Tuning a minibinder against a GON domain-containing protein

The starting design is a 75-residue minibinder that lays two helices against a GON domain-containing protein from candidate division MSBL1. The target sequence may be just one domain of that protein.

Target: MIMPEVDNLAPCGIYCPGCIVYKASDNEKLAEKLAENMGVDSDDVHCDGCRAEEGKIDFLSMESKCETYKCVEEKGLEFCSKCEDFPCSRLYTFRNSPQPHNSKMMNLTLMDKKGLDWLMDNIEELTELYYFGDKPHGGDKLEL

Starting design: GSYFPSEEAELEYFISELPTIIPIAKIMKDLGKLEKYFDYVINYVRYHFGDLDRRIYRRAMREAEELIEWLRRNL

The binder's first helix rests Ile24, Ile27 and Leu31 along the target's surface from Asn102 to Lys113. Its second helix sets Tyr40, Tyr44 and Tyr47 around the target's Tyr92. All structures and outcomes here are computed predictions, judged at the interface, and none is measured. Each candidate mutates the template, meaning the best design so far.

1. How is Y13Q expected to bind relative to the template? Likely about as well. On the first helix, glutamine keeps the tyrosine's contact with the target's His101 but drops its hydrogen bond to Lys135. The binder's Glu17 trades its salt bridge with Lys135 for a hydrogen bond to the His101 backbone, which may partly compensate.

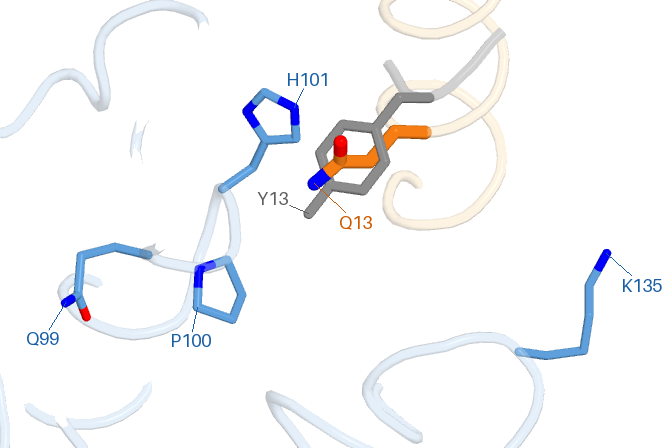
Y13Q, with the old side chain gray, the new one orange, and the target's Gln99, Pro100, His101 and Lys135 blue. Here and below, any dashes link polar atoms that lie close in one sampled model; the text goes by what most predictions agree on, which may be fewer bonds.

2. What does E10G/M28A do to binding? Predicted binding weakens. The first helix loses Glu10's salt bridge to the target's Arg95 and Met28's contacts with the target's Phe86 and Pro87. Either loss could be responsible, as could glycine's tendency to loosen a helix.

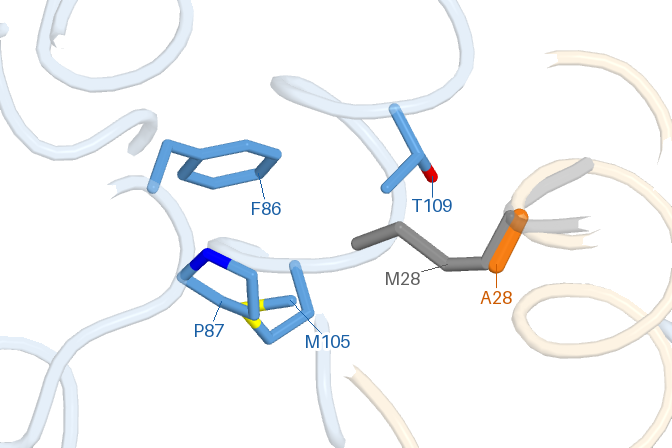
M28A beside the target's Phe86, Pro87, Met105 and Thr109.

3. Can D30A out-bind the template? No, it is predicted to tie. Alanine removes a salt bridge from the first helix to the target's Lys113, a pairing that seems dispensable in this design. The template keeps Asp30.

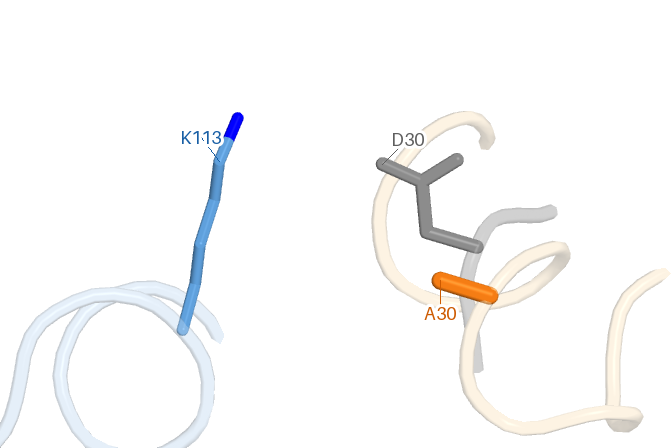
D30A beside the target's Lys113.

4. How should I27L/H48Q compare with the template? Predicted binding improves, and this becomes the new template. Leu27 keeps the isoleucine's contacts and adds the target's Met106, a good hydrophobic partner. On the second helix, Gln48 stays against the target's Arg95 but gives up the histidine's hydrogen bond to the Thr93 backbone. The binder's Asp30 and Leu31 also settle against the target's Lys113. A snugger first helix may explain the gain, though neither mutation is tested alone.

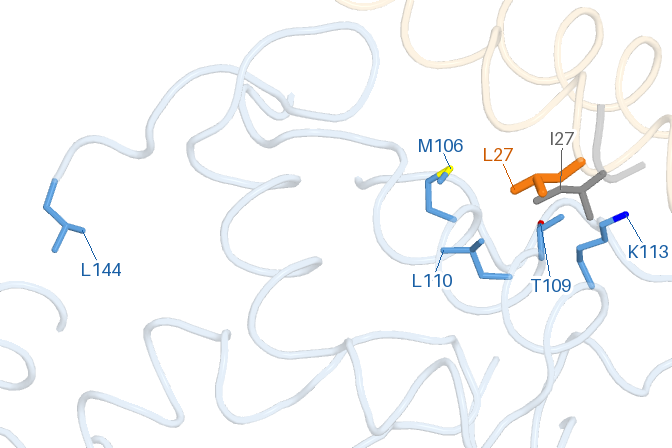
I27L among the target's Met106, Thr109, Leu110, Lys113 and Leu144.

5. What consequence does Y44D have? Modelled binding becomes stronger, and the mutation joins the template. Like the tyrosine, aspartate on the second helix touches the target's Tyr92 and hydrogen-bonds to Thr93, but it also bonds to the Thr93 backbone. A short hydrogen-bond acceptor seems to suit this loop. It may also let the first helix settle, since the binder's Phe14 and Glu17 gain contacts with the target's His101.

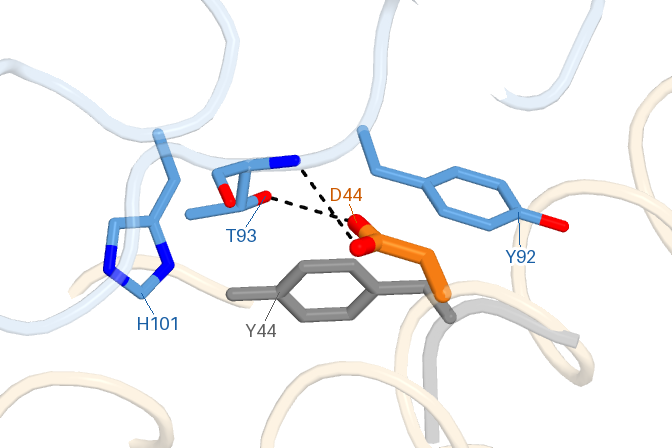
Y44D beside the target's Tyr92, Thr93 and His101.

6. Can E17R/L27I beat the template? No, it falls short in the prediction. Arg17 finds hydrogen bonds to the target's backbone at Tyr130 and Lys135, but replaces the salt bridge to that lysine with a like charge, which is probably unfavorable. Returning to Ile27 also loses contact with the target's Leu144, so both mutations may contribute.

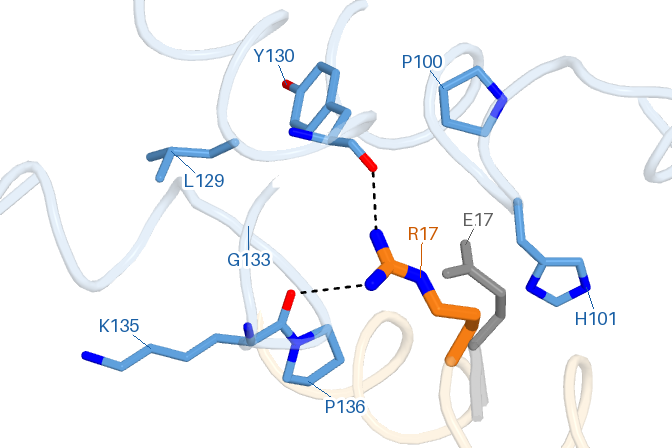
E17R near the target's His101, Tyr130, Lys135 and Pro136.

7. What is the expected outcome of K36P/D44H? Binding is likely impaired. Pro36 only grazes the target's Pro87 and loses the lysine's hydrogen bonds to the backbone of Asp85 and Phe86. Proline may also strain the second helix. His44 still bonds to the target's Thr93, but no longer to its backbone. The two effects cannot be separated.

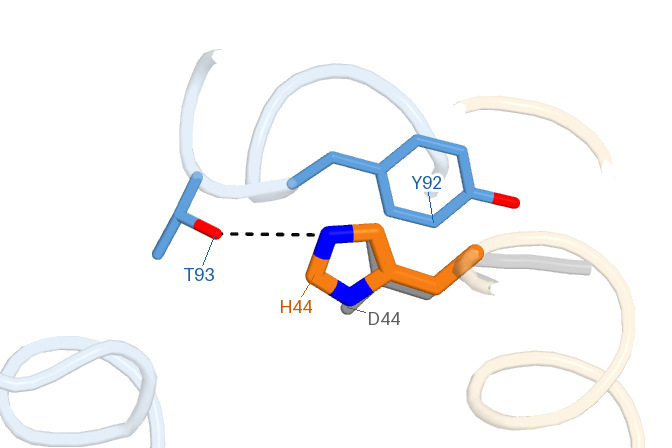
D44H beside the target's Tyr92 and Thr93.

8. How does Y47W affect binding? Computed binding becomes much weaker. Tyr47 lies against the target's Tyr92 and Arg95, whereas tryptophan finds no lasting contact. The binder shifts, and its Tyr3 and Phe4 leave the target's Asn96. The larger ring probably cannot fit where the tyrosine sits.

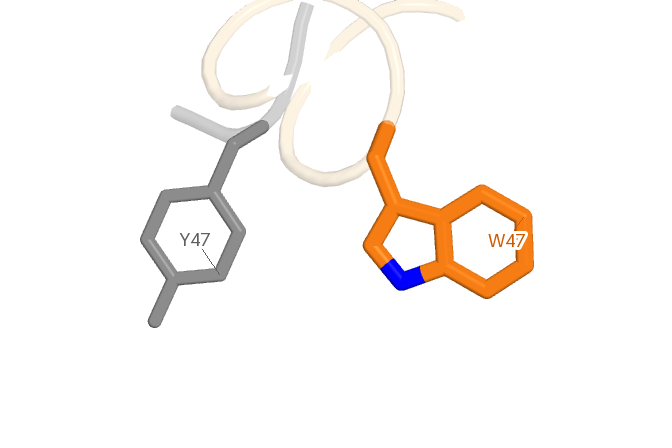
Y47W, with the old binder laid onto the new pose and no target residue near enough to draw.

9. Can F4T/P23Q out-bind the template? No, the prediction is a tie. Thr4, in the binder's opening loop, loses the target's Asn96, and neighboring Tyr3 lets go too. Where Pro23 rests against the target's Met106 and Gly139, glutamine only skims the surface. New hydrogen bonds elsewhere, including one from the binder's Glu17 to the target's Asn102, may offset these losses.

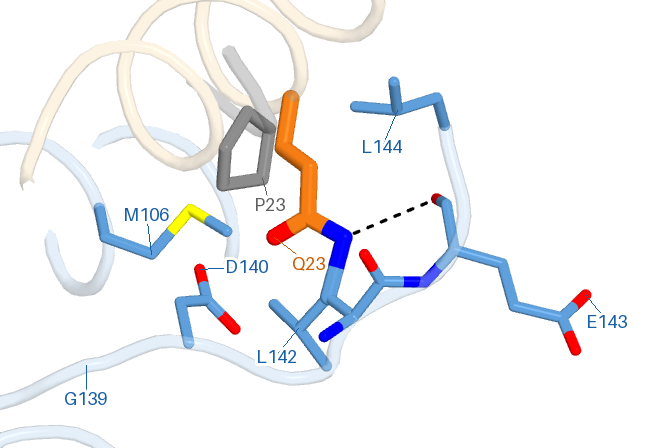
P23Q near the target's Met106, Gly139, Asp140, Leu142 and Leu144.

10. How is E17Q/Y40A expected to fare? Likely far worse than the template. Tyr40 nestles among the target's Pro87, Cys88, Leu91, Tyr92 and Met105 and hydrogen-bonds to the Leu91 backbone. Alanine reaches only Cys88, presumably leaving a gap. Neutral Gln17 loses the glutamate's hold on the target's His101 and Lys135, so both helices give up contacts at once.

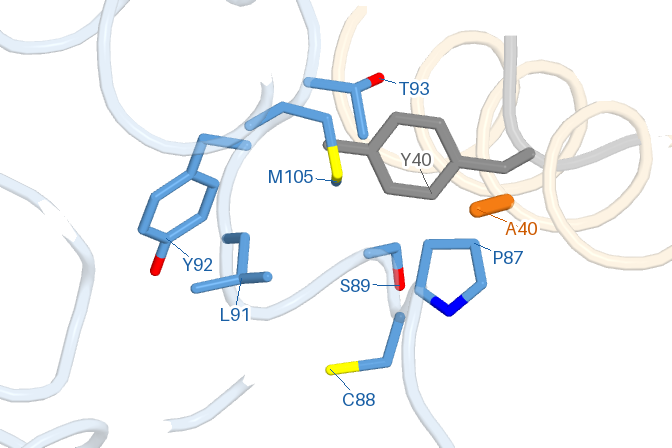
Y40A among the target's Pro87, Cys88, Leu91, Tyr92 and Met105.

11. What does K33I/Y47L do to binding? It weakens in the model. Isoleucine's side chain cannot make Lys33's hydrogen bond to the backbone of the target's Phe86. Leu47 leaves the target's Tyr92 and Arg95 and merely brushes Ser89. That spot may prefer tyrosine's particular shape, although the change at 33 could share the blame.

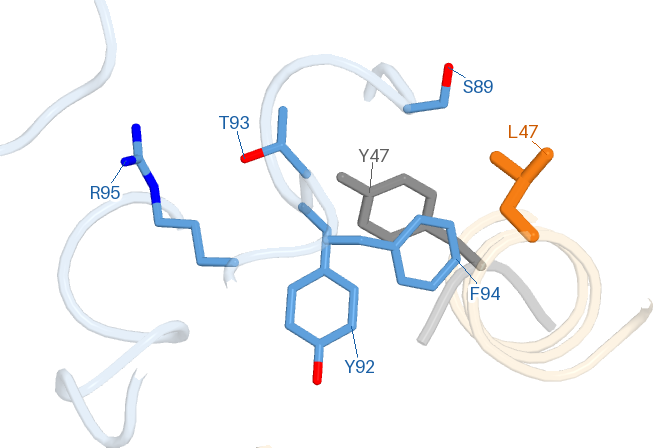
Y47L near the target's Ser89, Tyr92 and Arg95.

12. Can D30A beat the template now that it carries I27L/Y44D/H48Q? No, it is predicted to fall far short, and the binder cannot be placed reliably, so its new contacts are unknown. The same mutation is neutral in candidate 3. In this template, Asp30 leans against the target's Lys113 as well as pairing with its charge, but that difference hardly explains so large a drop.

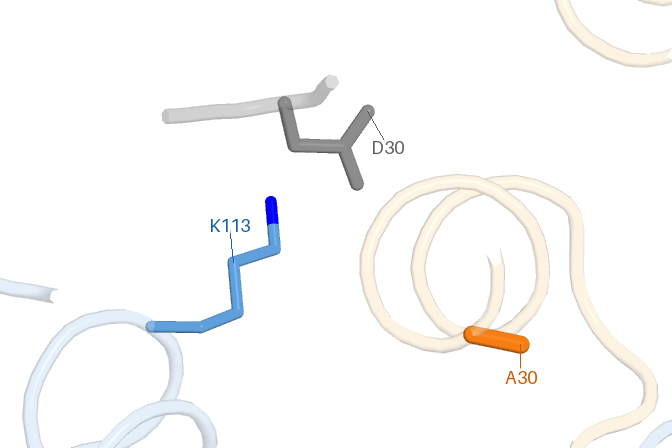
D30A beside the target's Lys113, with the variant laid onto the template's pose.

13. How should Y3L compare with the template? Binding is expected to be greatly impaired. Leucine touches the target's Asn96, Ser97 and Pro98 just as tyrosine does, so local contacts do not explain the result. The whole binder shifts, however, and its Leu27 and Asp30 no longer rest against the target's Lys113, which may be the real cost.

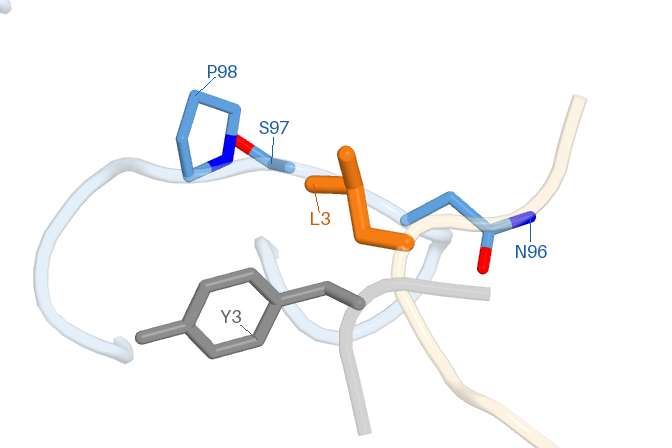
Y3L beside the target's Asn96, Ser97 and Pro98.

14. What consequence does T20Q/I21Y have? Predicted binding becomes weaker. Both larger side chains meet the target's Asn102, which Ile21 scarcely reaches, but Thr20's hydrogen bond to it disappears. The binder's Glu17 also loses the target's His101. Extra bulk on the first helix seems to disturb these polar contacts.

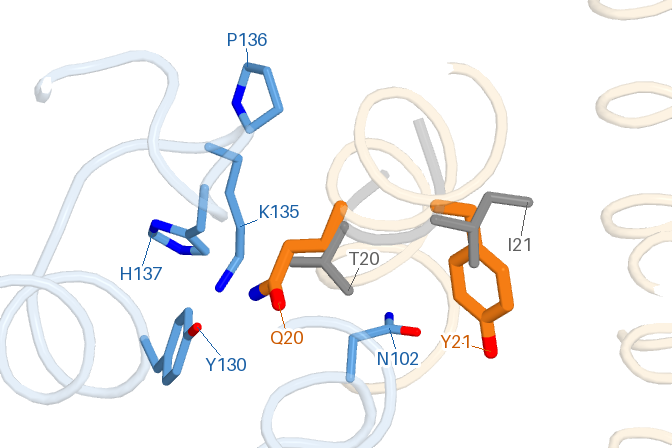
T20Q/I21Y near the target's Asn102, Tyr130, Lys135, Pro136 and His137.

15. Can Y3S/E17T out-bind the template? No, it is computed to fall short. Ser3 loses the target's loop from Asn96 to Pro98, while Thr17 touches the target's His137 in place of His101 and Lys135. Both side chains may be too short for the old partners, and threonine has no charge for a salt bridge.

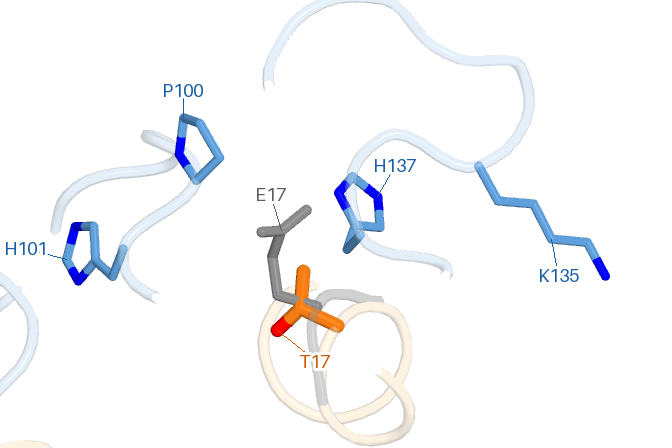
E17T near the target's Pro100, His101, Lys135 and His137.

16. What is the expected outcome of Q48N? Binding is likely comparable, so Gln48 stays. The shorter amide hydrogen-bonds to the target's Thr93 and the backbone of Arg95, while the binder's Tyr47 loses touch with that arginine. The gains and losses appear to cancel.

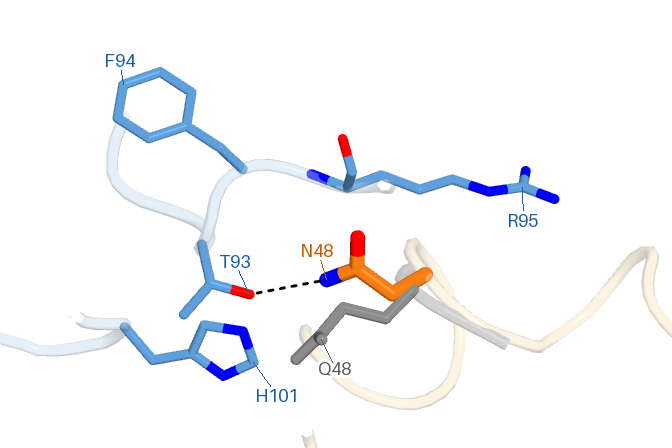
Q48N beside the target's Thr93, Phe94, Arg95 and His101.

The best design is candidate 5, which carries I27L/Y44D/H48Q. Its interface is confidently modelled, and it is predicted to bind far better than the start.

Final design: GSYFPSEEAELEYFISELPTIIPIAKLMKDLGKLEKYFDYVINDVRYQFGDLDRRIYRRAMREAEELIEWLRRNL

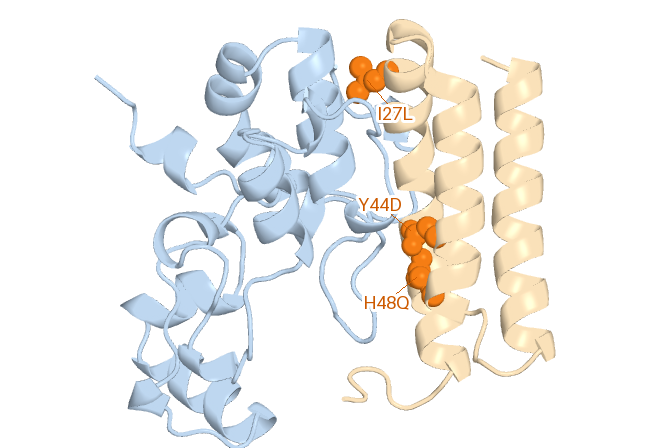
The final complex, with the target pale blue, the binder pale orange, and the side chains of I27L/Y44D/H48Q as orange spheres.

Along the target's stretch from Phe86 to Arg95, the predictions favor a binder helix that mixes aromatic rings with compact polar groups. The clearest evidence supports Asp44, which bonds to the target's Thr93, and Tyr47, which lies against the target's Tyr92 and Arg95. Paired mutations suggest keeping the binder's large Tyr40 ring and its backbone-binding Lys33 and Lys36. Position 48 accepts either glutamine or asparagine.

On the binder's first helix, the predictions favor hydrophobic Leu27 and Met28 near the target's Thr109, a small hydrogen-bonding Thr20 facing its Asn102, and acidic Glu17 and Asp30 facing its Lys135 and Lys113. Most of this also rests on paired mutations. Tyr3 in the opening loop is worth keeping, while positions 4, 13 and 23 tolerate the replacements tried.

The predictions argue against added bulk at 47 or around 20 and 21, proline within the second helix, and trimming side chains that fill the interface. They also warn against assuming that a harmless mutation stays harmless once the template changes.